# Reading a nanobody interface on an Acinetobacter LprI-like protein

The target is a lysozyme inhibitor LprI-like N-terminal domain-containing protein from Acinetobacter, possibly just one domain of it: MHFLSAIILTVGSLSAMAVNAQSGGSQAYNQCLNTSYGQNKIIITCIDKELKIQEKLLKKYYKSNLENNASHQKNLEQQHQLWLNRMKQQCHFGVTSSFIEIKQKKCLLEMTKERVYYYEMKQIGYK

The starting binder is a 113-residue nanobody: DVQLVESGGGLVQPGGSLRLSCAASESLFNVIAMAWYRQGPGEQRELVAVITSQGRTEYADSVKGRFTISRDNAKNMVYLLMSNLRPEDTAVYYCNRGGKNPWGQGTQVTVSS

Modelled complex:
């Protein structure tokens, strides 16, 4: 307990032994949220920044998977389009408040992060 | 050009611990998932542990709870802390970015009484 509290004073530090920088997006996103103090406009900005980072990673790993699986490229492209359509359907909440906008953007962010993970594991060969 | 250098292997008794290190060349390390693989005598190379570009970890069932993968992106290093080692953990251990060439030389881990 006290050790973790002392480590937390050095923001972003998770463990004294495994001091490894996480991907910058995840740490920057949490710091952004921590300084938002519940203000919806700031929260939306935090989500938008992280979503851009995750979309960049998604494009990178999707492209890498296409290159690594050239003989199945058409199938991978079809599966990616099906995923995009699912995300649009699941995360579409007919608008209009900042509260609903936050829910929609968090849905997009979470689904994008999960797809990045899917492509990372697929590249590594983890089942 | 990617270069991978594994180190930290050795001979240990069952129940012992080792920490393996992997030094990777500087290109693209911090945005690449990294993994440890191992190959025992007469066996195919198998995945042991993964650490994603965003720090999520996954383990083969055979090592879960005993091994810990970590990374230091500032130093382009990946580590595998192995605890409570068993004879069946005997293998040459390799780090890699998804089963792609080039591979390093690996580091031998031998668990024997």
């Amino acid at each position: 307990m006290h050790f973790l509290s002392a480590i937390i004073l050095t923001v972003g530090s998770l463990s004294a032994m495994a001091v490894n920088a996480q991907s910058g997006g995840s740490q920057a996103y949490n710091q952004c949220l921590n300084t938002s103090y519940g203000q919806n406009k700031i929260i939306i900005t935090c989500i938008d920044k992280e979503l851009k980072i995750q979309e960049k990673l998604l494009k990178k790993y999707y492209k890498s998977n296409l290159e690594n699986n050239a003989s199945h490229q058409k199938n991978l492209e079809q599966q990616h389009q099906l995923w995009l359509n699912r995300m649009k359907q699941q995360c579409h909440f007919g608008v209009t408040s900042s509260f609903i906008e936050i829910k929609q953007k968090k849905c997009l962010l979470e689904m994008t992060k999960e797809r990045v993970y899917y492509y990372e594991m697929k590249q590594i060969g983890y089942k | 050009d990617v270069q991978l250098v594994e180190s930290g292997g050795g001979l240990v008794q069952p129940g012992g611990s080792l920490r393996l290190s992997c030094a990777a060349s500087e290109s693209l390390f911090n945005v690449i998932a990294m993994a440890w693989y191992r190959q025992g005598p007469g066996e195919q190379r198998e995945l042991v542990a993964v650490i994603t570009s965003q720090g999520r970890t996954e383990y083969a069932d055979s090592v879960k709870g005993r091994f810990t993968i970590s990374r230091d992106n500032a130093k382009n290093m990946v580590y595998l802390l192995m605890s409570n080692l068993r004879p069946e953990d005997t293998a040459v251990y390799y780090c890699n970015r998804g089963g792609k060439n080039p591979w390093g030389q690996g580091t031998q881990v031998t668990v024997s009484s």

The site is mostly helical, with target Tyr126 in a loop. Target Ile124 lies against binder Ala33, Ala35, Leu47 and Val50, and its backbone hydrogen-bonds to binder Tyr37. The binder's CDR2 loop covers target Tyr117, Glu120 and Met121, while CDR1 meets target Tyr61 and CDR3 reaches target Asn68.

Nothing here is measured: structures and outcomes alike are predictions. Residues are numbered sequentially along each chain, not by an antibody scheme. Each variant is built from and compared with the incumbent, the best design so far. Every substitution is in the binder.

## 1. Positions 55 and 58

What happens when CDR2 takes p.Gly55Ser and p.Glu58Asn together?

Result: The variant scores above the starting design and becomes the incumbent. Shorter, neutral Asn58 keeps glutamate's hydrogen bonds to target Tyr117 and Tyr126 and still rests against Met121 and Tyr126, though it no longer packs against Tyr117. Ser55 grazes target Ala21, where glycine had no steady partner. An amide evidently serves these tyrosines without a charge, but neither substitution can be credited alone.

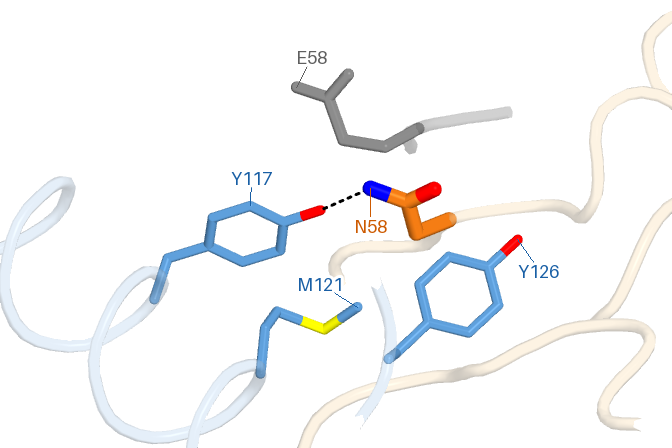
The p.Glu58Asn substitution, with the old side chain gray, the new one orange, and target Tyr117, Met121 and Tyr126 blue. In every panel, a dashed line is a polar contact in that particular model; only those that persist from model to model count as bonds in the text.

## 2. Position 29

How does p.Phe29Ala, which removes a ring from CDR1, fare?

Result: The calculation disfavors it, and Phe29 stays. Neither side chain holds a contact with the target, yet the binder settles differently. Its Ile32 comes against target Tyr61 and Gln123, while its Val31 backbone loses a hydrogen bond to Tyr61. The effect appears indirect, perhaps through the shape of the loop.

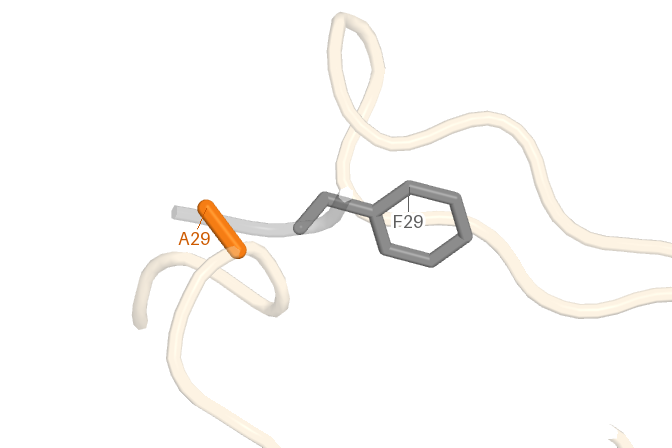
The p.Phe29Ala substitution, with no target residue near enough to draw.

## 3. Positions 55 and 59

What do p.Ser55Tyr and p.Tyr59Gln do in CDR2?

Result: The pair scores below the incumbent. Tyr55 gives up serine's faint touch on target Ala21 and finds no replacement. Position 59, previously unengaged, gains a backbone hydrogen bond to target Tyr126, but neighboring binder Asn58 comes away from target Met121. That lost packing may outweigh the new bond, though the two substitutions cannot be separated.

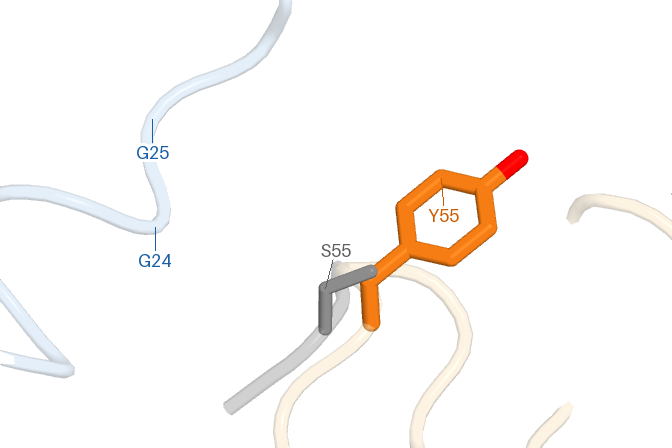
The p.Ser55Tyr substitution near target Gly24 and Gly25.

## 4. Position 53

What follows from p.Ser53Asn, an exchange of small polar residues in CDR2?

Result: By the model, this variant is less likely to bind. Ser53 hydrogen-bonds to target Glu120 through both backbone and side chain. With asparagine, no reliable placement of the binder emerges, so the new contacts cannot be read. Plausibly, the longer amide cannot reproduce the close geometry of the hydroxyl.

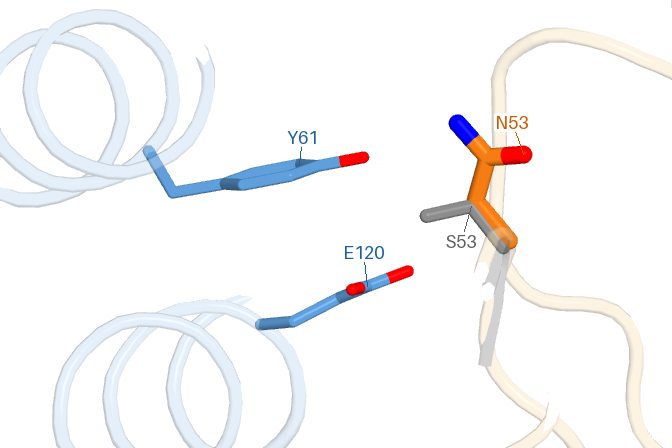
The p.Ser53Asn variant laid onto the incumbent's pose, with target Tyr61 and Glu120.

## 5. Positions 53 and 55

What if p.Ser53Asn is combined with p.Ser55Thr?

Result: The combination is strongly disfavored by the calculation. It replaces both the serine bonded to target Glu120 and the one brushing target Ala21, and the model cannot dock it with confidence. Threonine retains a hydroxyl at 55 and adds a methyl branch, but does not rescue Asn53.

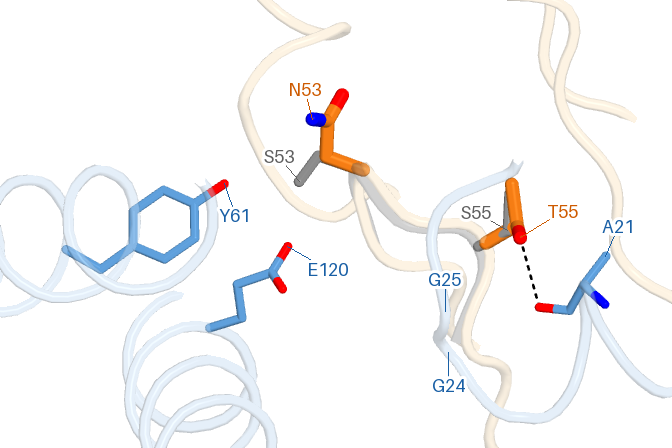
The p.Ser53Asn and p.Ser55Thr substitutions, with target Ala21, Gly24, Gly25, Tyr61 and Glu120.

## 6. Positions 53 and 55 again

And if p.Ser53Asn is paired with p.Ser55Gly?

Result: This variant scores far below the incumbent, and its position on the target is again uncertain. Glycine should give the loop more freedom, yet that does not make up for replacing the partner of target Glu120. Both double variants fall further than Asn53 alone, suggesting that Ser55 helps, at least in that setting.

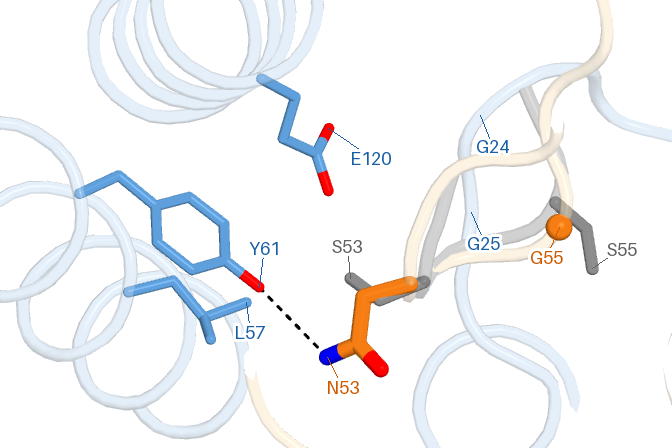
The p.Ser53Asn and p.Ser55Gly substitutions, with target Gly24, Gly25, Leu57, Tyr61 and Glu120.

## 7. Positions 99 and 101

How does CDR3 respond to p.Gly99His and p.Asn101Ser?

Result: The calculation favors the pair, and both are carried forward. Gly99 had no steady contact. His99 lies against target Asn68 and hydrogen-bonds to its backbone, while its own backbone bonds to that of target Gln123. Position 101 is unengaged before and after. Histidine, offering a flat surface and polar nitrogens, is the likelier contributor, although no variant isolates it.

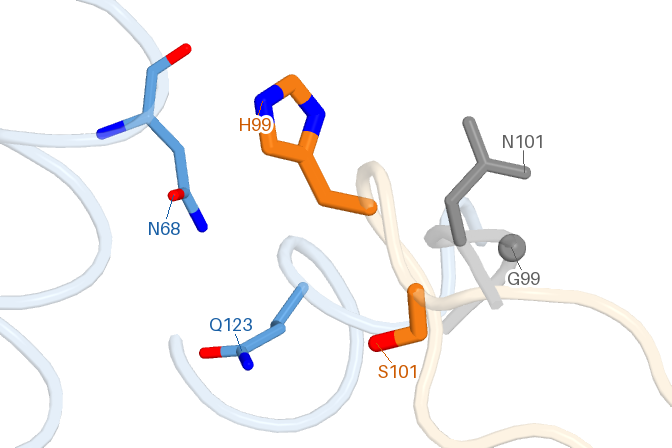
The p.Gly99His and p.Asn101Ser substitutions with target Asn68 and Gln123, the old binder laid onto the new pose.

## 8. Positions 52 and 98

What comes of p.Thr52Asn in CDR2 with p.Gly98Leu in CDR3?

Result: The model rates this variant much less likely to bind and gives it no dependable pose. In the incumbent, Thr52 sits against target Tyr117 and Glu120, and Gly98 skims target Gln123 and Ile124. Asparagine lacks threonine's methyl group, and leucine adds bulk where there may be little room. Either could be responsible.

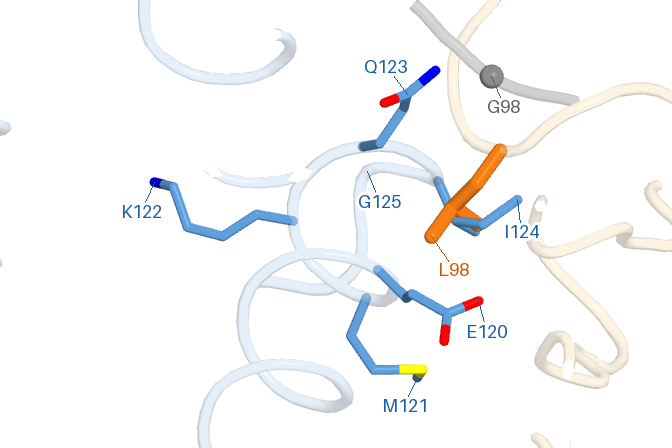
The p.Gly98Leu substitution laid onto the incumbent's pose, beside target residues Glu120 through Gly125.

## 9. Position 52

How does p.Thr52His fare by itself?

Result: It scores below the incumbent. Histidine keeps threonine's contacts with target Tyr117 and Glu120, reaches Met121 and adds a hydrogen bond to Glu120. However, the binder moves. Its Ala33 backbone gains a bond to target Tyr61 and its Lys100 leans on target Asn68, but binder Val50 leaves target Met121, binder Gln54 leaves target Leu57, and His99 loses its bond to the Asn68 backbone. The larger ring seems to buy local contacts at the expense of the wider fit.

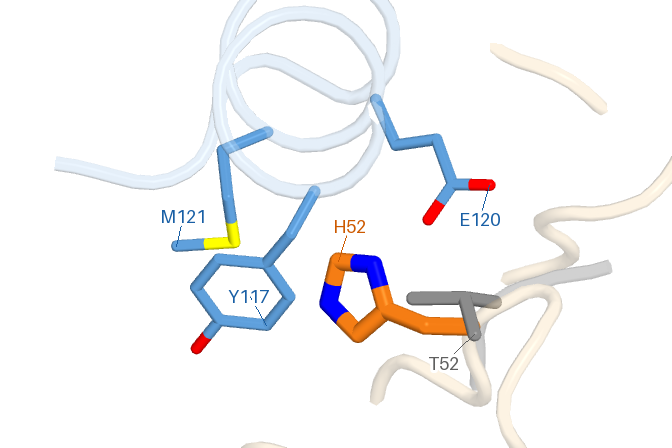
The p.Thr52His substitution with target Tyr117, Glu120 and Met121.

## 10. Position 29 again

What does p.Phe29Ala do now that the incumbent carries His99 and Ser101?

Result: This time the calculation favors it, and Ala29 joins the incumbent. Position 29 still has no steady target partner. Elsewhere, binder Ile32 gains contact with target Glu120, and His99 bonds to the side chain of target Asn68 instead of its backbone. The contacts do not fully explain the reversal from variant 2, but the effect appears to depend on the rest of the binder.

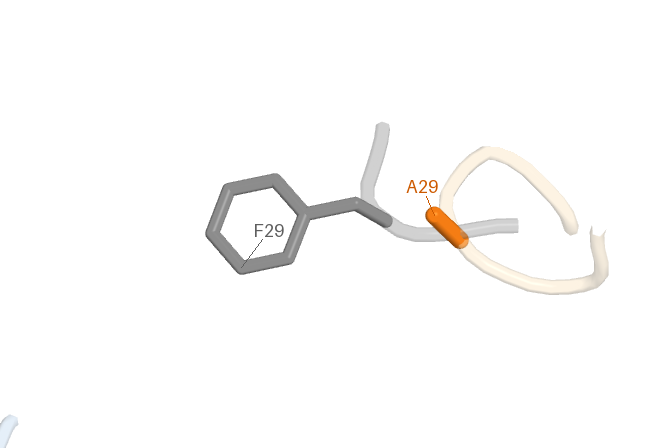
The p.Phe29Ala substitution in this later background, with no target residue close enough to show.

## 11. Position 53 again

What happens with a ring at this CDR2 position, p.Ser53His?

Result: The variant is less likely to bind, by the model. In the present incumbent, Ser53 hydrogen-bonds to target Tyr61 and Glu120, whereas histidine only brushes them. Taken with the asparagine result, this suggests that polarity is not enough, and that the spot suits a short hydroxyl side chain.

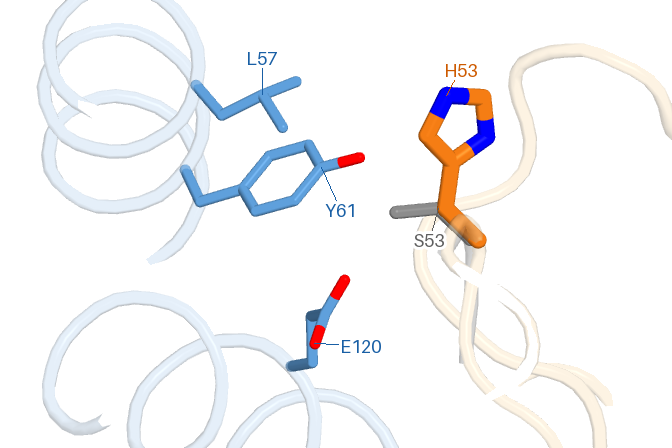
The p.Ser53His substitution with target Leu57, Tyr61 and Glu120, the old binder laid onto the new pose.

## 12. Position 97

Does p.Arg97Lys, which keeps a positive charge in CDR3, make a difference?

Result: It scores above the incumbent and takes its place. Arg97 only grazed target Gln123 and Ile124, while Lys97 makes a backbone hydrogen bond to Gln123. Since the bond involves main chain, the slimmer lysine may help by letting the loop settle against the target.

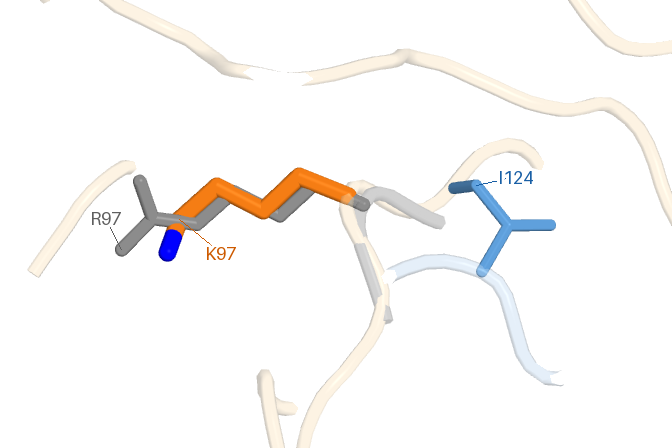
The p.Arg97Lys substitution beside target Ile124.

## 13. Position 58

What is the effect of p.Asn58Asp, which changes charge while keeping size?

Result: The calculation strongly disfavors it. Asn58 hydrogen-bonds to target Tyr117 and rests against Met121, but the aspartate variant has no trustworthy pose. Charge alone is an incomplete explanation, because Glu58 occupied this site in the starting design. Perhaps the shorter acid holds its charge too near the nonpolar methionine.

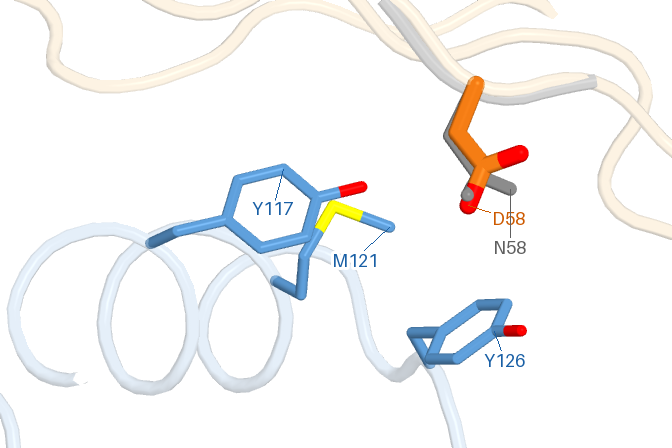
The p.Asn58Asp variant laid onto the incumbent's pose, with target Tyr117, Met121 and Tyr126.

## 14. Position 57

How does the neighboring CDR2 substitution p.Thr57His compare?

Result: The variant scores below the incumbent. Threonine and histidine each make only glancing contact with target Tyr117, so the contacts do not explain the loss. Threonine's branched side chain may better support the local backbone.

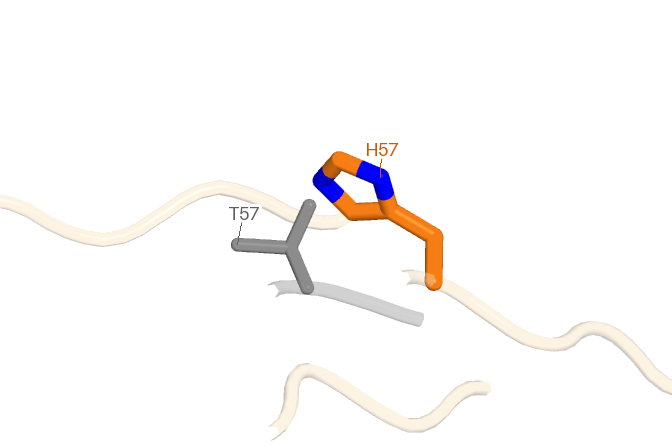
The p.Thr57His substitution, with no target residue within drawing range.

## 15. Positions 57 and 97

What do two hydrophobic substitutions, p.Thr57Phe and p.Lys97Val, produce?

Result: The model finds this variant far less likely to bind. Phe57, like threonine, just brushes target Tyr117. Val97 loses the backbone bond to target Gln123 and only skims Ile124. As the binder repositions, its Thr52 gains a hydrogen bond to target Glu120, but His99 loses its bonds to target Asn68 and Gln123. A loosened CDR3 is a plausible cause, though Phe57 may share the blame.

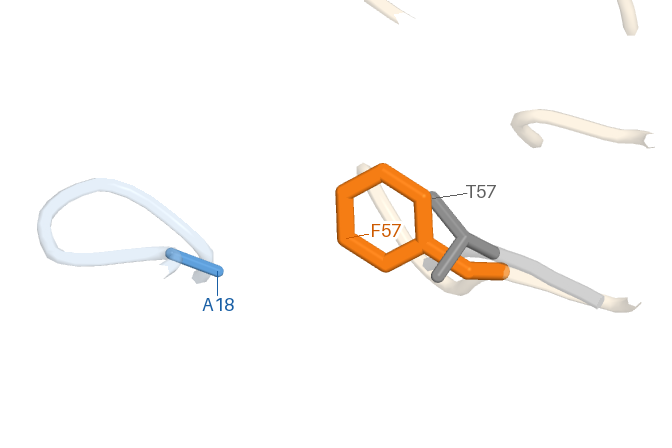
The p.Thr57Phe substitution near target Ala18, the old binder laid onto the new pose.

## 16. Positions 58 and 97

What about p.Asn58Leu together with p.Lys97Trp?

Result: The pair scores far below the incumbent. Leu58 lies against target Met121 and Tyr126 but cannot supply asparagine's hydrogen bond to Tyr117. Trp97 trades the backbone bond to target Gln123 for slight contact with Gln123 and Ile124. Binder Leu47 also parts from target Ile124, and His99 loses its bond to target Asn68. Added hydrophobic surface apparently fails to repay these losses.

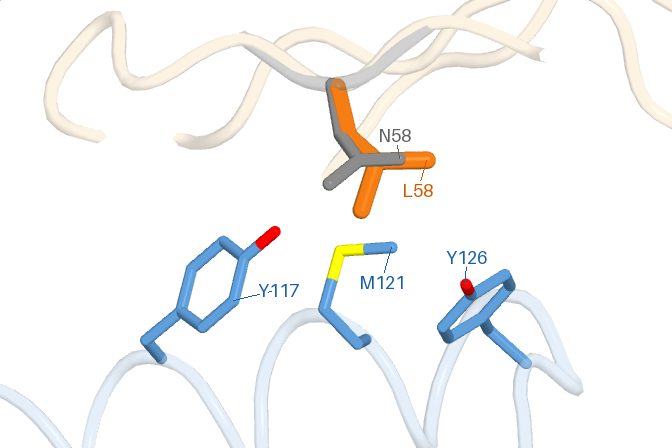
The p.Asn58Leu substitution with target Tyr117, Met121 and Tyr126, the old binder laid onto the new pose.

## 17. Positions 96 and 97

How do p.Asn96Ile and p.Lys97Phe fare at the start of CDR3?

Result: They are disfavored by the calculation. Ile96 packs against target Ile124, a natural nonpolar partner that asparagine only grazed. Phe97, however, has no steady contact, the backbone bond to target Gln123 is gone, and the binder sits differently. All three hydrophobic replacements of Lys97 lose that bond, although each comes with a second substitution.

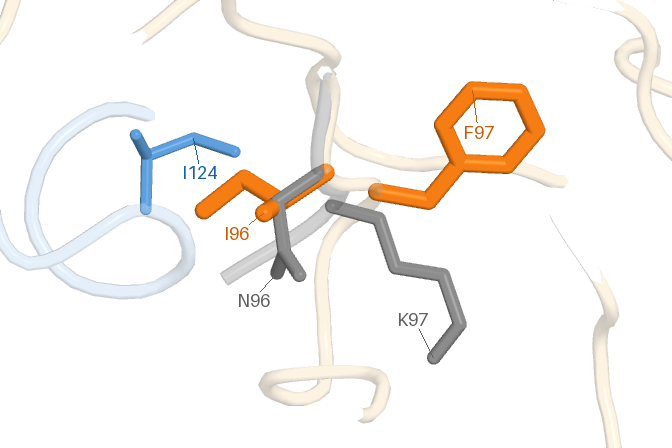
The p.Asn96Ile and p.Lys97Phe substitutions beside target Ile124, the old binder laid onto the new pose.

## 18. Positions 30 and 58

What happens when p.Asn30Asp in CDR1 and p.Asn58Glu in CDR2 add two acids?

Result: The variant is strongly disfavored by the calculation and docks in a different way. Asp30 loses asparagine's light touch on target Lys60. Glu58 leaves target Tyr117 and Met121, forming salt bridges with target Arg86 and Arg115 and lying against Tyr118. Because the starting design holds Glu58 at the original site, the move probably also reflects Asp30 or the substitutions accumulated since.

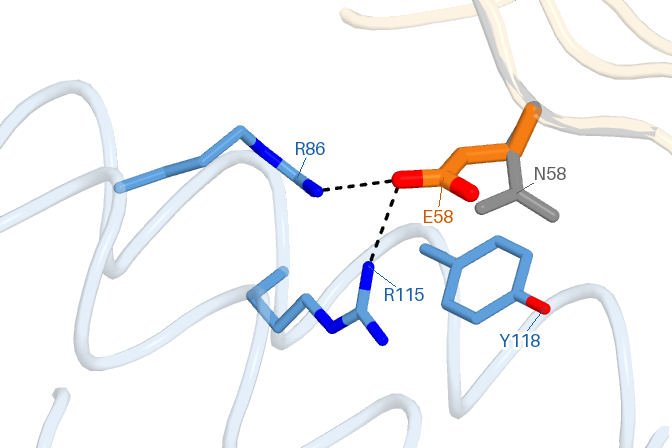
The p.Asn58Glu substitution with target Arg86, Arg115 and Tyr118, the old binder laid onto the new pose.

## What this target wants

The best design is variant 12, which scores far above the start and has a confidently predicted interface. It carries p.Phe29Ala, p.Gly55Ser, p.Glu58Asn, p.Arg97Lys, p.Gly99His and p.Asn101Ser.

Its sequence is: DVQLVESGGGLVQPGGSLRLSCAASESLANVIAMAWYRQGPGEQRELVAVITSQSRTNYADSVKGRFTISRDNAKNMVYLLMSNLRPEDTAVYYCNKGHKSPWGQGTQVTVSS

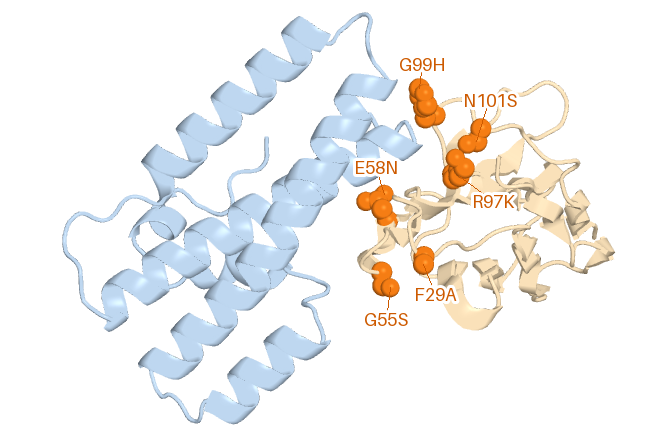
The final complex, with the target pale blue, the binder pale orange and side chains that differ from the start as orange spheres.

The predictions favor a nonpolar cradle for target Ile124, made by binder Ala33, Ala35, Leu47 and Val50, with Tyr37 bonding to the target backbone. Binder Ile32 lies against target Tyr61, Glu120 and Gln123. Binder Arg56 forms a salt bridge with target Glu114, and binder Gln54 bonds to the target's own Gln54. None of these positions is varied here, so their preferences are untested.

In CDR2, the predictions favor compact, neutral, polar side chains: Thr52 against target Tyr117 and Glu120, Ser53 bonding to target Tyr61 and Glu120, and Asn58 bonding to target Tyr117 beside Met121. In CDR3, they favor Lys97 and His99, which make backbone bonds to target Gln123, with the histidine also engaging target Asn68. Ala29 is favored only in the background with His99 and Ser101.

The predictions argue against larger residues at binder positions 52, 53 and 57, and against aspartate at 58. Less certainly, since these changes come in pairs, they argue against hydrophobic residues at 97 and bulk at 98. On this surface, a new contact tends not to be favored when it displaces the hydrogen bonds and packing already in place.